A tryptophan on a β-strand, flanked by loops rich in alanine and proline and by a helix bearing an arginine, was the landmark of this site on pyridoxamine 5'-phosphate oxidase from Actinomycetota. The binder was an antibody Fv, altered one substitution at a time. Every structure and effect described here came from computer prediction, and none was confirmed by experiment.

Target sequence: MATWAEFADAEPDLAAFARERMAGRIVYLATLRLDGGPRVHPVSPWLAAGLLCVSFRDTSPMLREVGRDPRYAFHTAQPWDDHTGDHGEFMARGSLEELAPSHPAVVARPSQTAYGLVHYACSVAEAVATEYTDEEMPVRRRWTAPPSA

Starting Fv: VH: QVQLVQSGAEVKKPGSSVKVSCKASGGTSNILIVSWVRQAPGQGLEWMGGIIANLDIVNYAQKFQGRVTITADESTSTAYMELSSLRSEDTAVYYCARLVAITDPKDGFYFNATLIWGQGTTVTVSS VL: QSALTQPASVSASPGQSITISCTGTSSDVRLLDFLSWYQQHPGKAPKLLIFDVSNRASGVSHRFSGSKSGNTASLTISGLQAEDEADYYCSSLLDAAILVFGTGTKVTVL

Predicted complex (target, then binder):
């Protein structure tokens, strides 16, 4: 697993592509239910000091589910009215790590003092970008985190 | 523009206590997070402890545990550090340092935090 | 002792480049997360130069740059000038209210 910063250092163009697709937007994050089935959440990610972070209400059933199995995958949302001509998708998978309320990444975002939130860092095991070109043929770029030493 | 103003210089006798104040003004956040750092003459920076006022969390460096008390008054945006049982080796400049958020001006996607520093308070311990 | 170690001193002539290292212990790899660099002139409070390893603070000259490799962070000062003569500290946030400071480096401009 890698932090977002480690991913971005290894693949700066891919990380920039991903940032452009996530900034100011939601992503769809998948987690595992206690029975092993999938669950999908719309979340608003942010970056804090090299960590890609998400928040959930402390009443969400996903908290117990992530406590049992921290694996996630997410996919960017495609804007309906994207007029750029060059557009694409970004997805990642990895593990969610819970962040303490006193963690610097949490306090760096002033709105994170609200009651009833739990915060997680998204470790990256794999990242995939899909870019649509003028030739209608999608181009994919994949990155896989190196094994832990 | 966030600024930190500390109380004035103090001369103290061994065995007494000193209480230094640190008032934040021009803040952009309701969270008051302050560390206290001292620097003896010719020495490096030494962390003494820190407080997250909104969470009622206080941490002390082991060297100062039992002698230092850090408090805060959120209503006045003021942090305090009190050091007891003063010795001559406690002669130093005492700084407060506030953790403040920094955002990417292009969008609200990237967040970070840095320290801003008070002007320092010289405490001299002599008989 | 400090968990972040710096060389005690570095010197160079005006116009040269210097690099100051900040090395964490292997038992605490998180020490290089949220790493900052500070400049301190005599009698003055520390001034932020670099935050989060490589981001320059507002108003800081592009002559200052930060990087990290393995368990070592580095501050590079290019085009050394007389006013760069100061003490330099790395610092890490282990928690929002828990700081670690490097041992400090005195830079002398010859």
């Amino acid at each position: 697993m890698a932090t977002w910063a480690e991913f971005a250092d290894a693949e700066p163009d891919l990380a920039a592509f991903a940032r452009e697709r996530m900034a100011g937007r939601i992503v769809y994050l998948a987690t595992l239910r206690l029975d092993g089935g999938p669950r999908v959440h719309p979340v608003s990610p942010w970056l804090a000091a090299g960590l890609l972070c998400v928040s959930f209400r402390d009443t969400s059933p996903m908290l117990r589910e992530v406590g049992r199995d921290p694996r996630y995958a997410f996919h960017t949302a495609q804007p309906w009215d994207d007029h750029t001509g060059d557009h694409g998708e970004f997805m990642a998978r990895g593990s969610l790590e819970e962040l303490a309320p006193s963690h610097p990444a949490v306090v760096a975002r002033p709105s994170q003092t609200a009651y009833g939130l739990v915060h997680y860092a998204c470790s990256v095991a794999e990242a995939v970008a899909t870019e649509y070109t003028d030739e209608e043929m999608p181009v994919r770029r994949r990155w896989t985190a190196p094994p832990s030493a | 523009q966030v600024q930190l103003v500390q109380s004035g210089a103090e001369v103290k006798k061994p065995g007494s206590s000193v209480k230094v104040s640190c008032k934040a003004s021009g803040g952009t956040s309701n969270i008051l997070i302050v560390s206290w750092v001292r620097q003896a003459p010719g020495q490096g920076l030494e962390w003494m402890g820190g407080i997250i006022a909104n969470l009622d969390i206080v941490n002390y460096a082991q060297k100062f545990q039992g002698r230092v008390t850090i408090t805060a008054d959120e209503s006045t945006s003021t942090a305090y550090m009190e050091l007891s049982s003063l010795r001559s080796e406690d002669t130093a400049v005492y700084y407060c340092a506030r953790l403040v958020a920094i955002t990417d001006p292009k969008d609200g996607f990237y967040f970070n935090a840095t320290l801003i520093w008070g002007q320092g308070t010289t405490v001299t311990v002599s008989s | 002792q400090s968990a972040l170690t710096q060389p005690a001193s570095v010197s160079a002539s005006p116009g040269q480049s210097i690099t100051i290292s900040c090395t964490g212990t292997s038992s605490d790899v998180r020490l290089l997360d949220f790493l900052s660099w500070y400049q301190q002139h005599p009698g003055k409070a520390p001034k932020l130069l670099i935050f989060d390893v490589s981001n320059r603070a507002s108003g800081v000259s592009h002559r200052f740059s930060g990087s990290k490799s393995g368990n070592t962070a580095s501050l590079t000062i290019s085009g050394l000038q007389a006013e760069d003569e100061a003490d330099y500290y790395c610092s890490s946030l282990l928690d929002a209210a828990i700081l670690v400071f490097g041992t400090g480096t005195k830079v002398t401009v010859l």

Residues are numbered sequentially along each chain, not by an antibody scheme. In the starting model, CDR-H3 lay along the target strand carrying W46 and L47 and reached target R19 on the helix. The other heavy-chain loops and CDR-L3 met the target stretch from P101 to T113.

The first mutant was heavy-chain F109H in CDR-H3. The phenylalanine nestled among target R19, M22, A23, P45, W46 and L47, with its backbone hydrogen-bonded to that of L47. The substitution was predicted to destabilize the complex and was not kept. No reliable pose emerged, but a smaller, more polar ring would plausibly suit this largely nonpolar pocket less well.

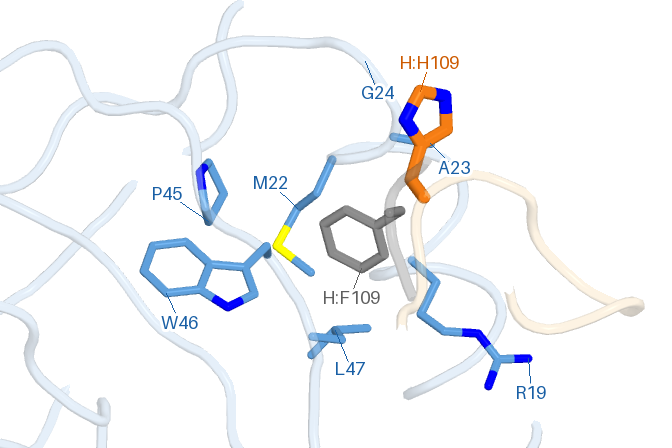
Heavy-chain F109H, with the old side chain in gray, the new one in orange, and target residues including R19, M22, W46 and L47 in blue. Dashes in these pictures mark polar contacts in a single prediction; only those that persist from model to model count as bonds in the text.

Heavy-chain F109Y added a hydroxyl to the same ring, in the same pocket between helix and strand. Predicted affinity fell, and the starting design remained the running best. This mutant could not be placed with confidence either, so the cost of burying a hydroxyl is only a possible explanation.

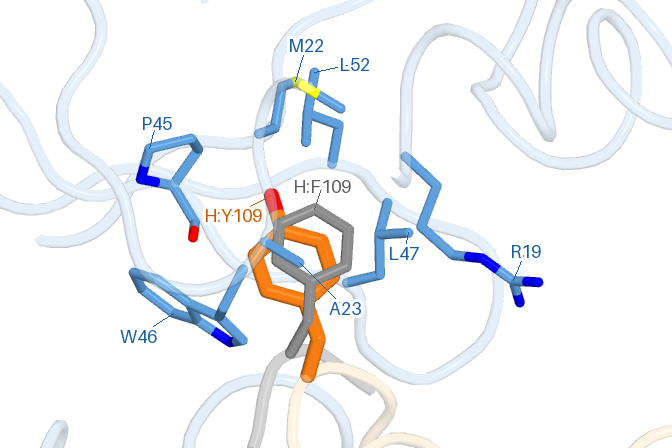
Heavy-chain F109Y among target R19, M22, A23, P45, W46, L47 and L52.

In CDR-H1, heavy-chain I31S replaced an isoleucine that rested against target T113. The mutant was expected to be a stronger binder and became the running best. The serine made no consistent contact with the target, so the contacts did not explain the gain. A small polar residue may simply have been easier to accommodate at this edge of the interface.

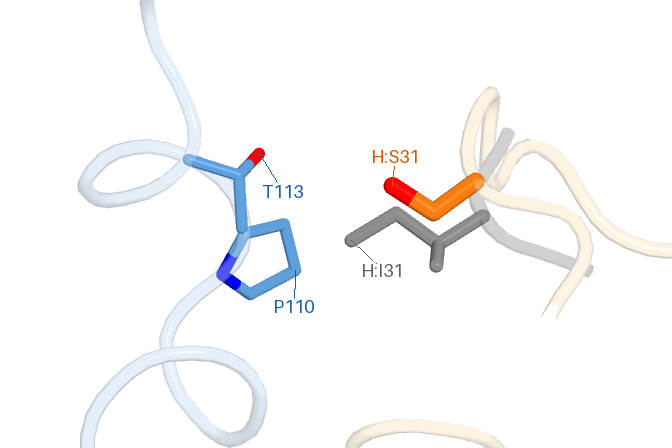
Heavy-chain I31S beside target P110 and T113.

Heavy-chain Y110F removed the hydroxyl from a CDR-H3 tyrosine that lay against target L47. This was expected to hurt, and the tyrosine stayed. The phenylalanine still touched L47, and light-chain F34 picked up a contact with target H103. Nothing in those contacts accounted for the loss.

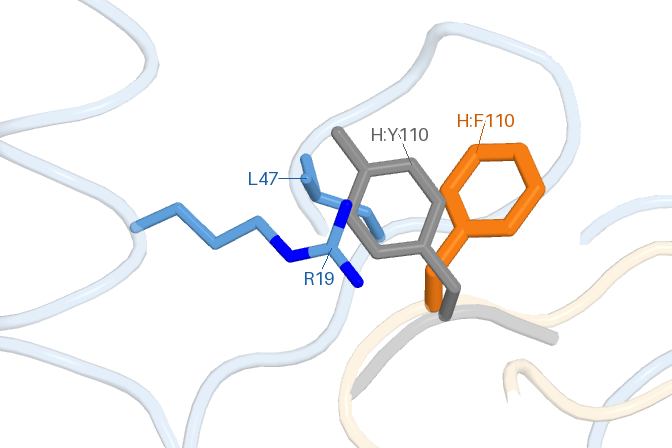
Heavy-chain Y110F with target R19 and L47.

Further along CDR-H3, heavy-chain N112H changed an asparagine that, in the running best, only grazed target A108. Predicted affinity rose, and the substitution was carried forward with I31S. The histidine was just as marginal a partner for A108, but the backbone of heavy-chain N54, over in CDR-H2, gained a hydrogen bond to target Y115. The benefit may therefore have been indirect, perhaps a small change in how the loops were seated.

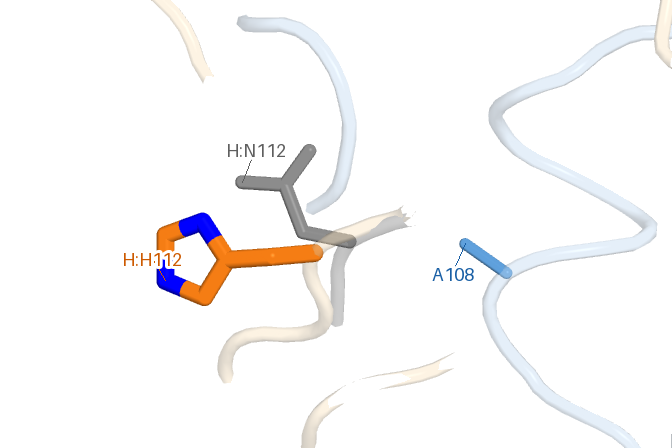
Heavy-chain N112H near target A108.

Heavy-chain I33Y put an aromatic ring in CDR-H1 where the isoleucine touched target V107. The result was expected to be a weaker binder and was set aside. The tyrosine kept the V107 contact, while heavy-chain L55 met target S102, heavy-chain L99 met target A108, and heavy-chain D104 recovered a salt bridge to target R19 seen in the starting model. However, heavy-chain N54 lost its hydrogen bonds to target T113 and Y115, and heavy-chain A113 came off target A108. The larger ring probably shifted the interface at a net cost.

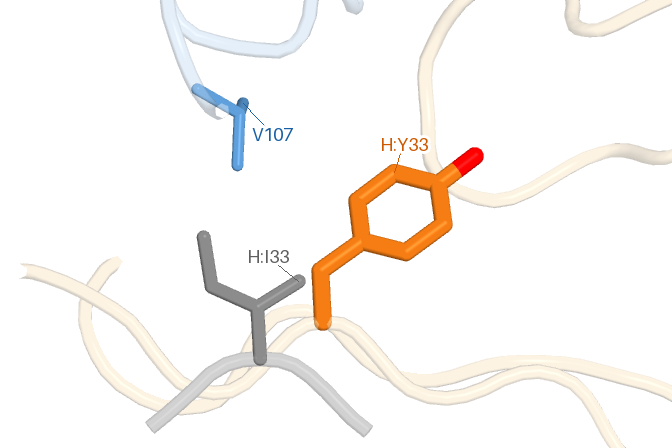
Heavy-chain I33Y against target V107.

With heavy-chain Y110L, the tyrosine lying on target L47 gave way to an aliphatic side chain. Predicted affinity was essentially unchanged, and the running best kept its tyrosine. The leucine touched both L47 and R19 of the target. Since leucine was tolerated where phenylalanine was not, neither the ring nor the hydroxyl seemed indispensable, and the added R19 contact may have made up for whatever tyrosine offered.

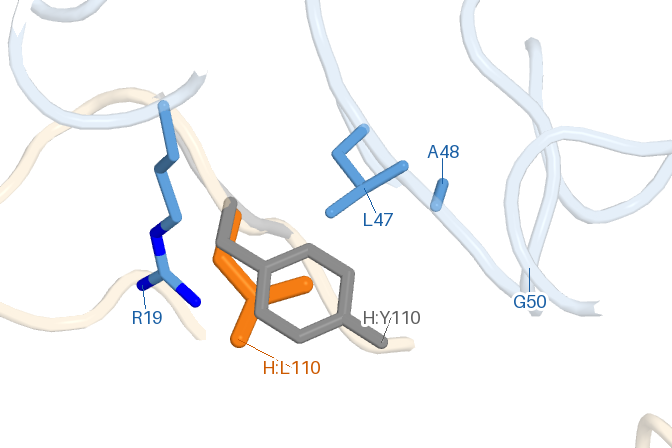
Heavy-chain Y110L with target R19, L47, A48 and G50.

Heavy-chain L55V shortened a CDR-H2 side chain that reached target P101 and Y115. It was predicted to destabilize the complex and was dropped. The valine had no lasting target contact, and light-chain F34 lost target A48 and A105. Heavy-chain F109 gained target L52, and heavy-chain Y110 gained hydrogen bonds to the backbone of target A49 and G50, but these evidently did not compensate. Valine was probably too short to span the gap that leucine filled.

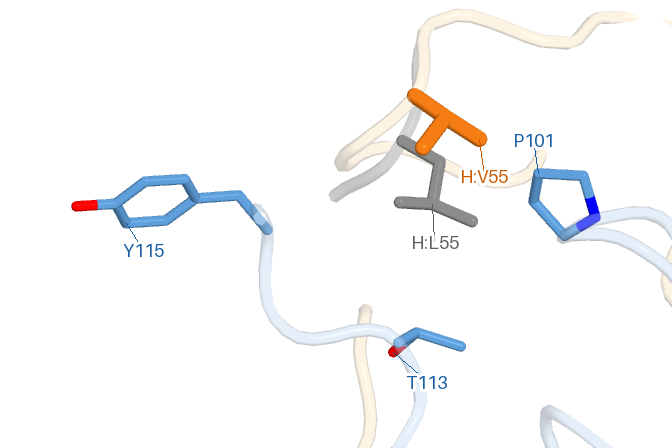
Heavy-chain L55V with target P101, T113 and Y115.

In CDR-L3, light-chain D95F replaced an aspartate that sat against target S102 and hydrogen-bonded to it. Predicted affinity fell sharply, so the aspartate was retained. The mutant had no trustworthy pose to inspect. A phenyl ring cannot make that hydrogen bond, and its bulk may also have crowded the target loop.

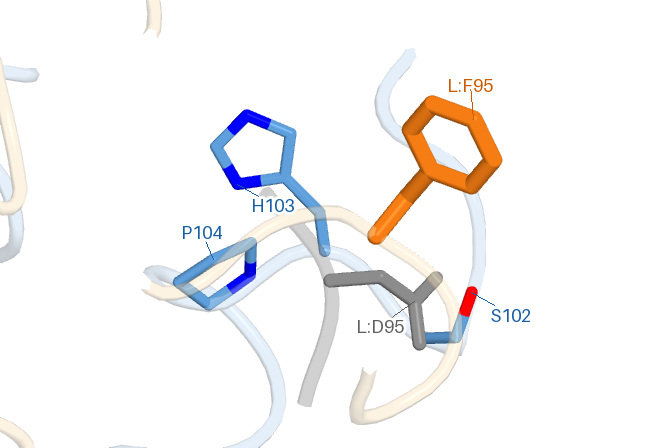
Light-chain D95F beside target S102, H103 and P104.

Heavy-chain N54K altered the CDR-H2 asparagine that hydrogen-bonded to the backbone of target T113 and, through its own backbone, to target Y115. This mutant was expected to be a much weaker binder and went no further. The lysine formed no stable contact with the target. A short amide apparently suited this close approach to the target backbone better than a long, flexible, charged side chain did.

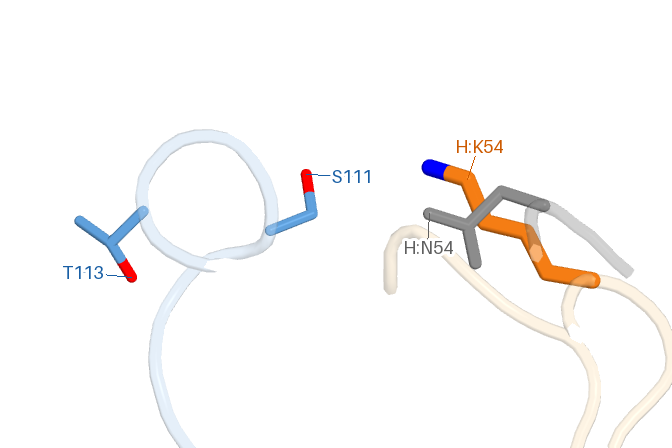
Heavy-chain N54K near target S111 and T113.

Heavy-chain A101E introduced a carboxylate where a CDR-H3 alanine was tucked against target A108 and P110. The substitution was predicted to destabilize the complex severely and was discarded. The glutamate touched target R109 instead, without forming a salt bridge. Heavy-chain N54 lost its hydrogen bonds to target T113 and Y115, and light-chain F34 lost target A105. There was probably too little room for a long charged residue, with consequences that spread to neighboring loops.

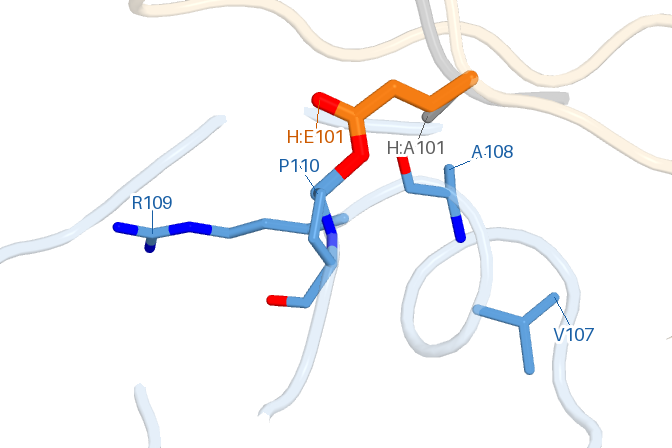
Heavy-chain A101E with target V107, A108, R109 and P110.

Heavy-chain F111E exchanged a CDR-H3 phenylalanine whose ring contacted target W46, A108 and R109 and whose backbone paired with target L47. It was expected to hurt badly, and the running best stood. Only the backbone pairing survived at this position, while heavy-chain A113 lost target A108 and light-chain F34 lost target A48. The ring seemed to provide a nonpolar bridge between the target's strand and loop, which glutamate could not supply.

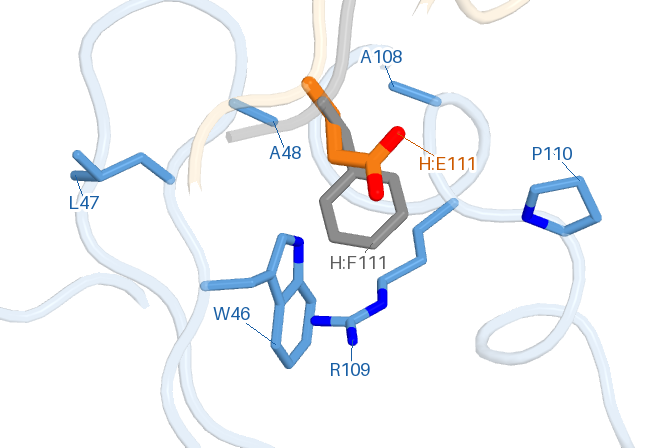
Heavy-chain F111E among target residues including W46, L47, A108 and R109.

Heavy-chain A101S added a hydroxyl to the alanine that lay against target A108 and P110. This was predicted to stabilize the complex, and it joined I31S+N112H in the running best. The serine kept the P110 contact and hydrogen-bonded to the backbone of A108. Heavy-chain S31 and L55 now touched target T113, and target Y115 traded its hydrogen bond with heavy-chain N54 for one with heavy-chain D56. Unlike glutamate, serine was probably small enough to fit while satisfying a backbone polar group.

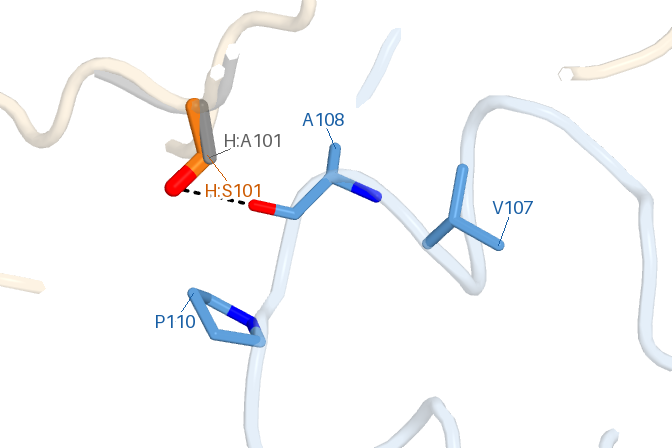
Heavy-chain A101S with target V107, A108 and P110.

In heavy-chain D104V, a nonpolar residue took the place of a CDR-H3 aspartate that formed a salt bridge with target R19. Predicted affinity fell steeply, and the substitution was not adopted. The model could not settle on a binding mode. Loss of the charge pair was a likely cause, although a β-branched residue might also have changed the shape of the loop.

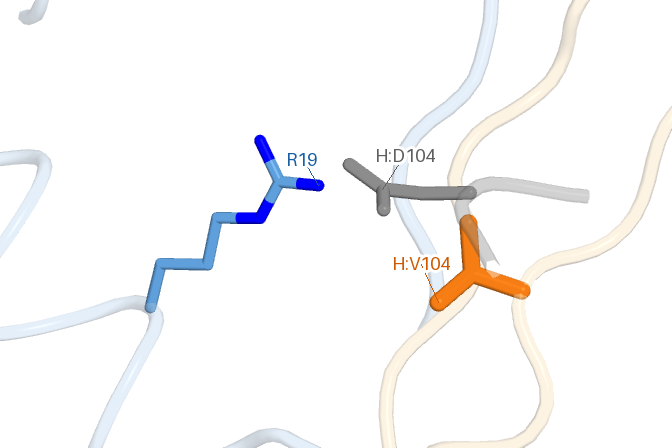
Heavy-chain D104V, superimposed on the earlier design's pose, with target R19.

Light-chain D95S put a smaller, neutral polar residue in place of the aspartate hydrogen-bonded to target S102. The mutant was expected to be a far weaker binder and was left behind. Serine still touched S102 but made no hydrogen bond to it. Across the interface, heavy-chain N30 lost target P110, and heavy-chain S31 and L55 lost target T113. Since both a large and a small replacement fared poorly, the carboxylate and its hydrogen bond probably mattered more than size alone.

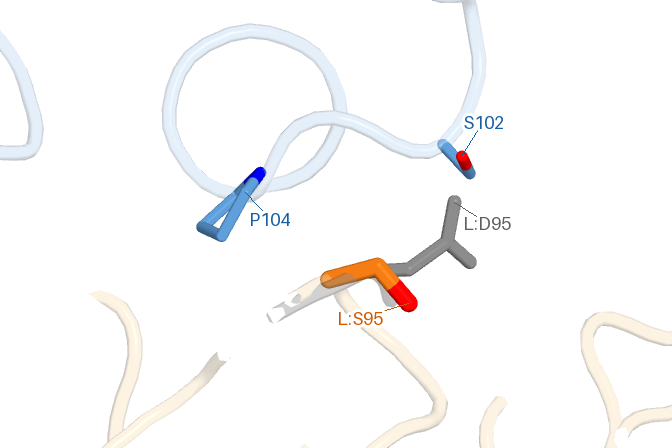
Light-chain D95S beside target S102 and P104.

Heavy-chain F109Y was then tried on the current background, where the phenylalanine contacted target L52 as well as R19, M22, A23, P45, W46 and L47. It was predicted to destabilize the complex greatly, and phenylalanine was kept. The tyrosine preserved the backbone pairing with L47, but its packing was reduced to target A23, G24 and W46. Heavy-chain F111 lost target P110, while light-chain F34 gained target H103. The pocket apparently had no place for the hydroxyl, and the ring shifted away from much of its lining.

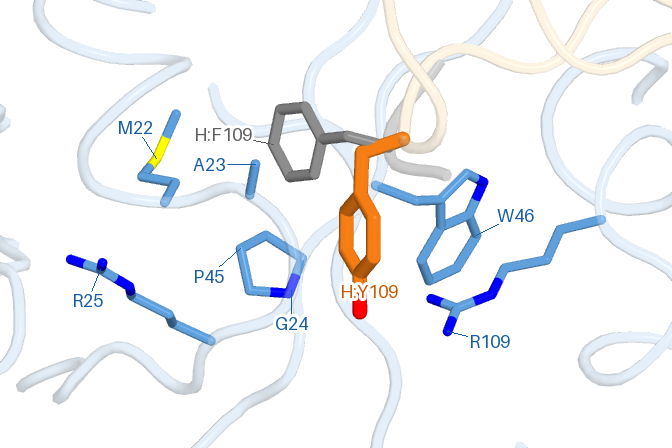
Heavy-chain F109Y among target residues including M22, A23, G24, P45 and W46.

The best design overall was heavy-chain I31S+A101S+N112H with the light chain unchanged. It was expected to be a much stronger binder than the starting Fv, although its modelled interface carried only moderate confidence.

Final Fv: VH: QVQLVQSGAEVKKPGSSVKVSCKASGGTSNSLIVSWVRQAPGQGLEWMGGIIANLDIVNYAQKFQGRVTITADESTSTAYMELSSLRSEDTAVYYCARLVSITDPKDGFYFHATLIWGQGTTVTVSS VL: QSALTQPASVSASPGQSITISCTGTSSDVRLLDFLSWYQQHPGKAPKLLIFDVSNRASGVSHRFSGSKSGNTASLTISGLQAEDEADYYCSSLLDAAILVFGTGTKVTVL

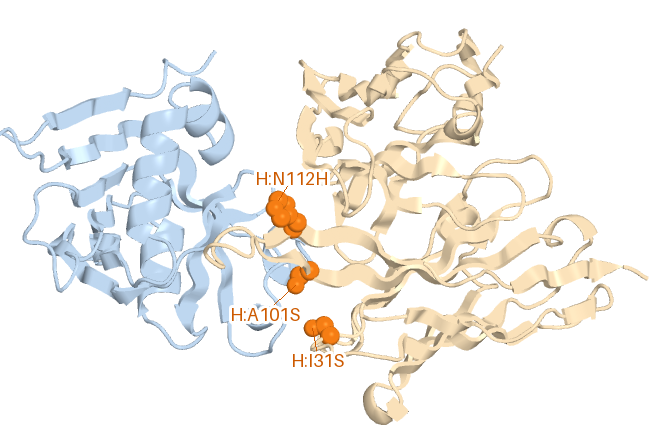
The whole final complex, with the target in pale blue, the binder in pale orange, and the side chains that differ from the start as orange spheres.

For this target, the predictions favored a CDR-H3 that paired its backbone with target L47 and presented phenylalanines at heavy-chain 109 and 111, one in the pocket by target M22 and P45 and the other between target W46 and A108. Around that core they favored aspartate at heavy-chain 104 for target R19, aspartate at light-chain 95 for target S102, and asparagine at heavy-chain 54 for the backbone of target T113. Heavy-chain 101 did best with a small serine able to hydrogen-bond to the backbone of target A108, while heavy-chain I33 and L55 supplied aliphatic contacts of suitable size. Serine at heavy-chain 31 and histidine at 112 were preferred for less clear reasons, and heavy-chain 110 accepted tyrosine or leucine better than phenylalanine. The predictions argued against polar groups on the phenylalanine anchors, replacement of either of those aspartates, long charged residues at heavy-chain 54 or 101, extra bulk at heavy-chain 33, and a shorter side chain at heavy-chain 55.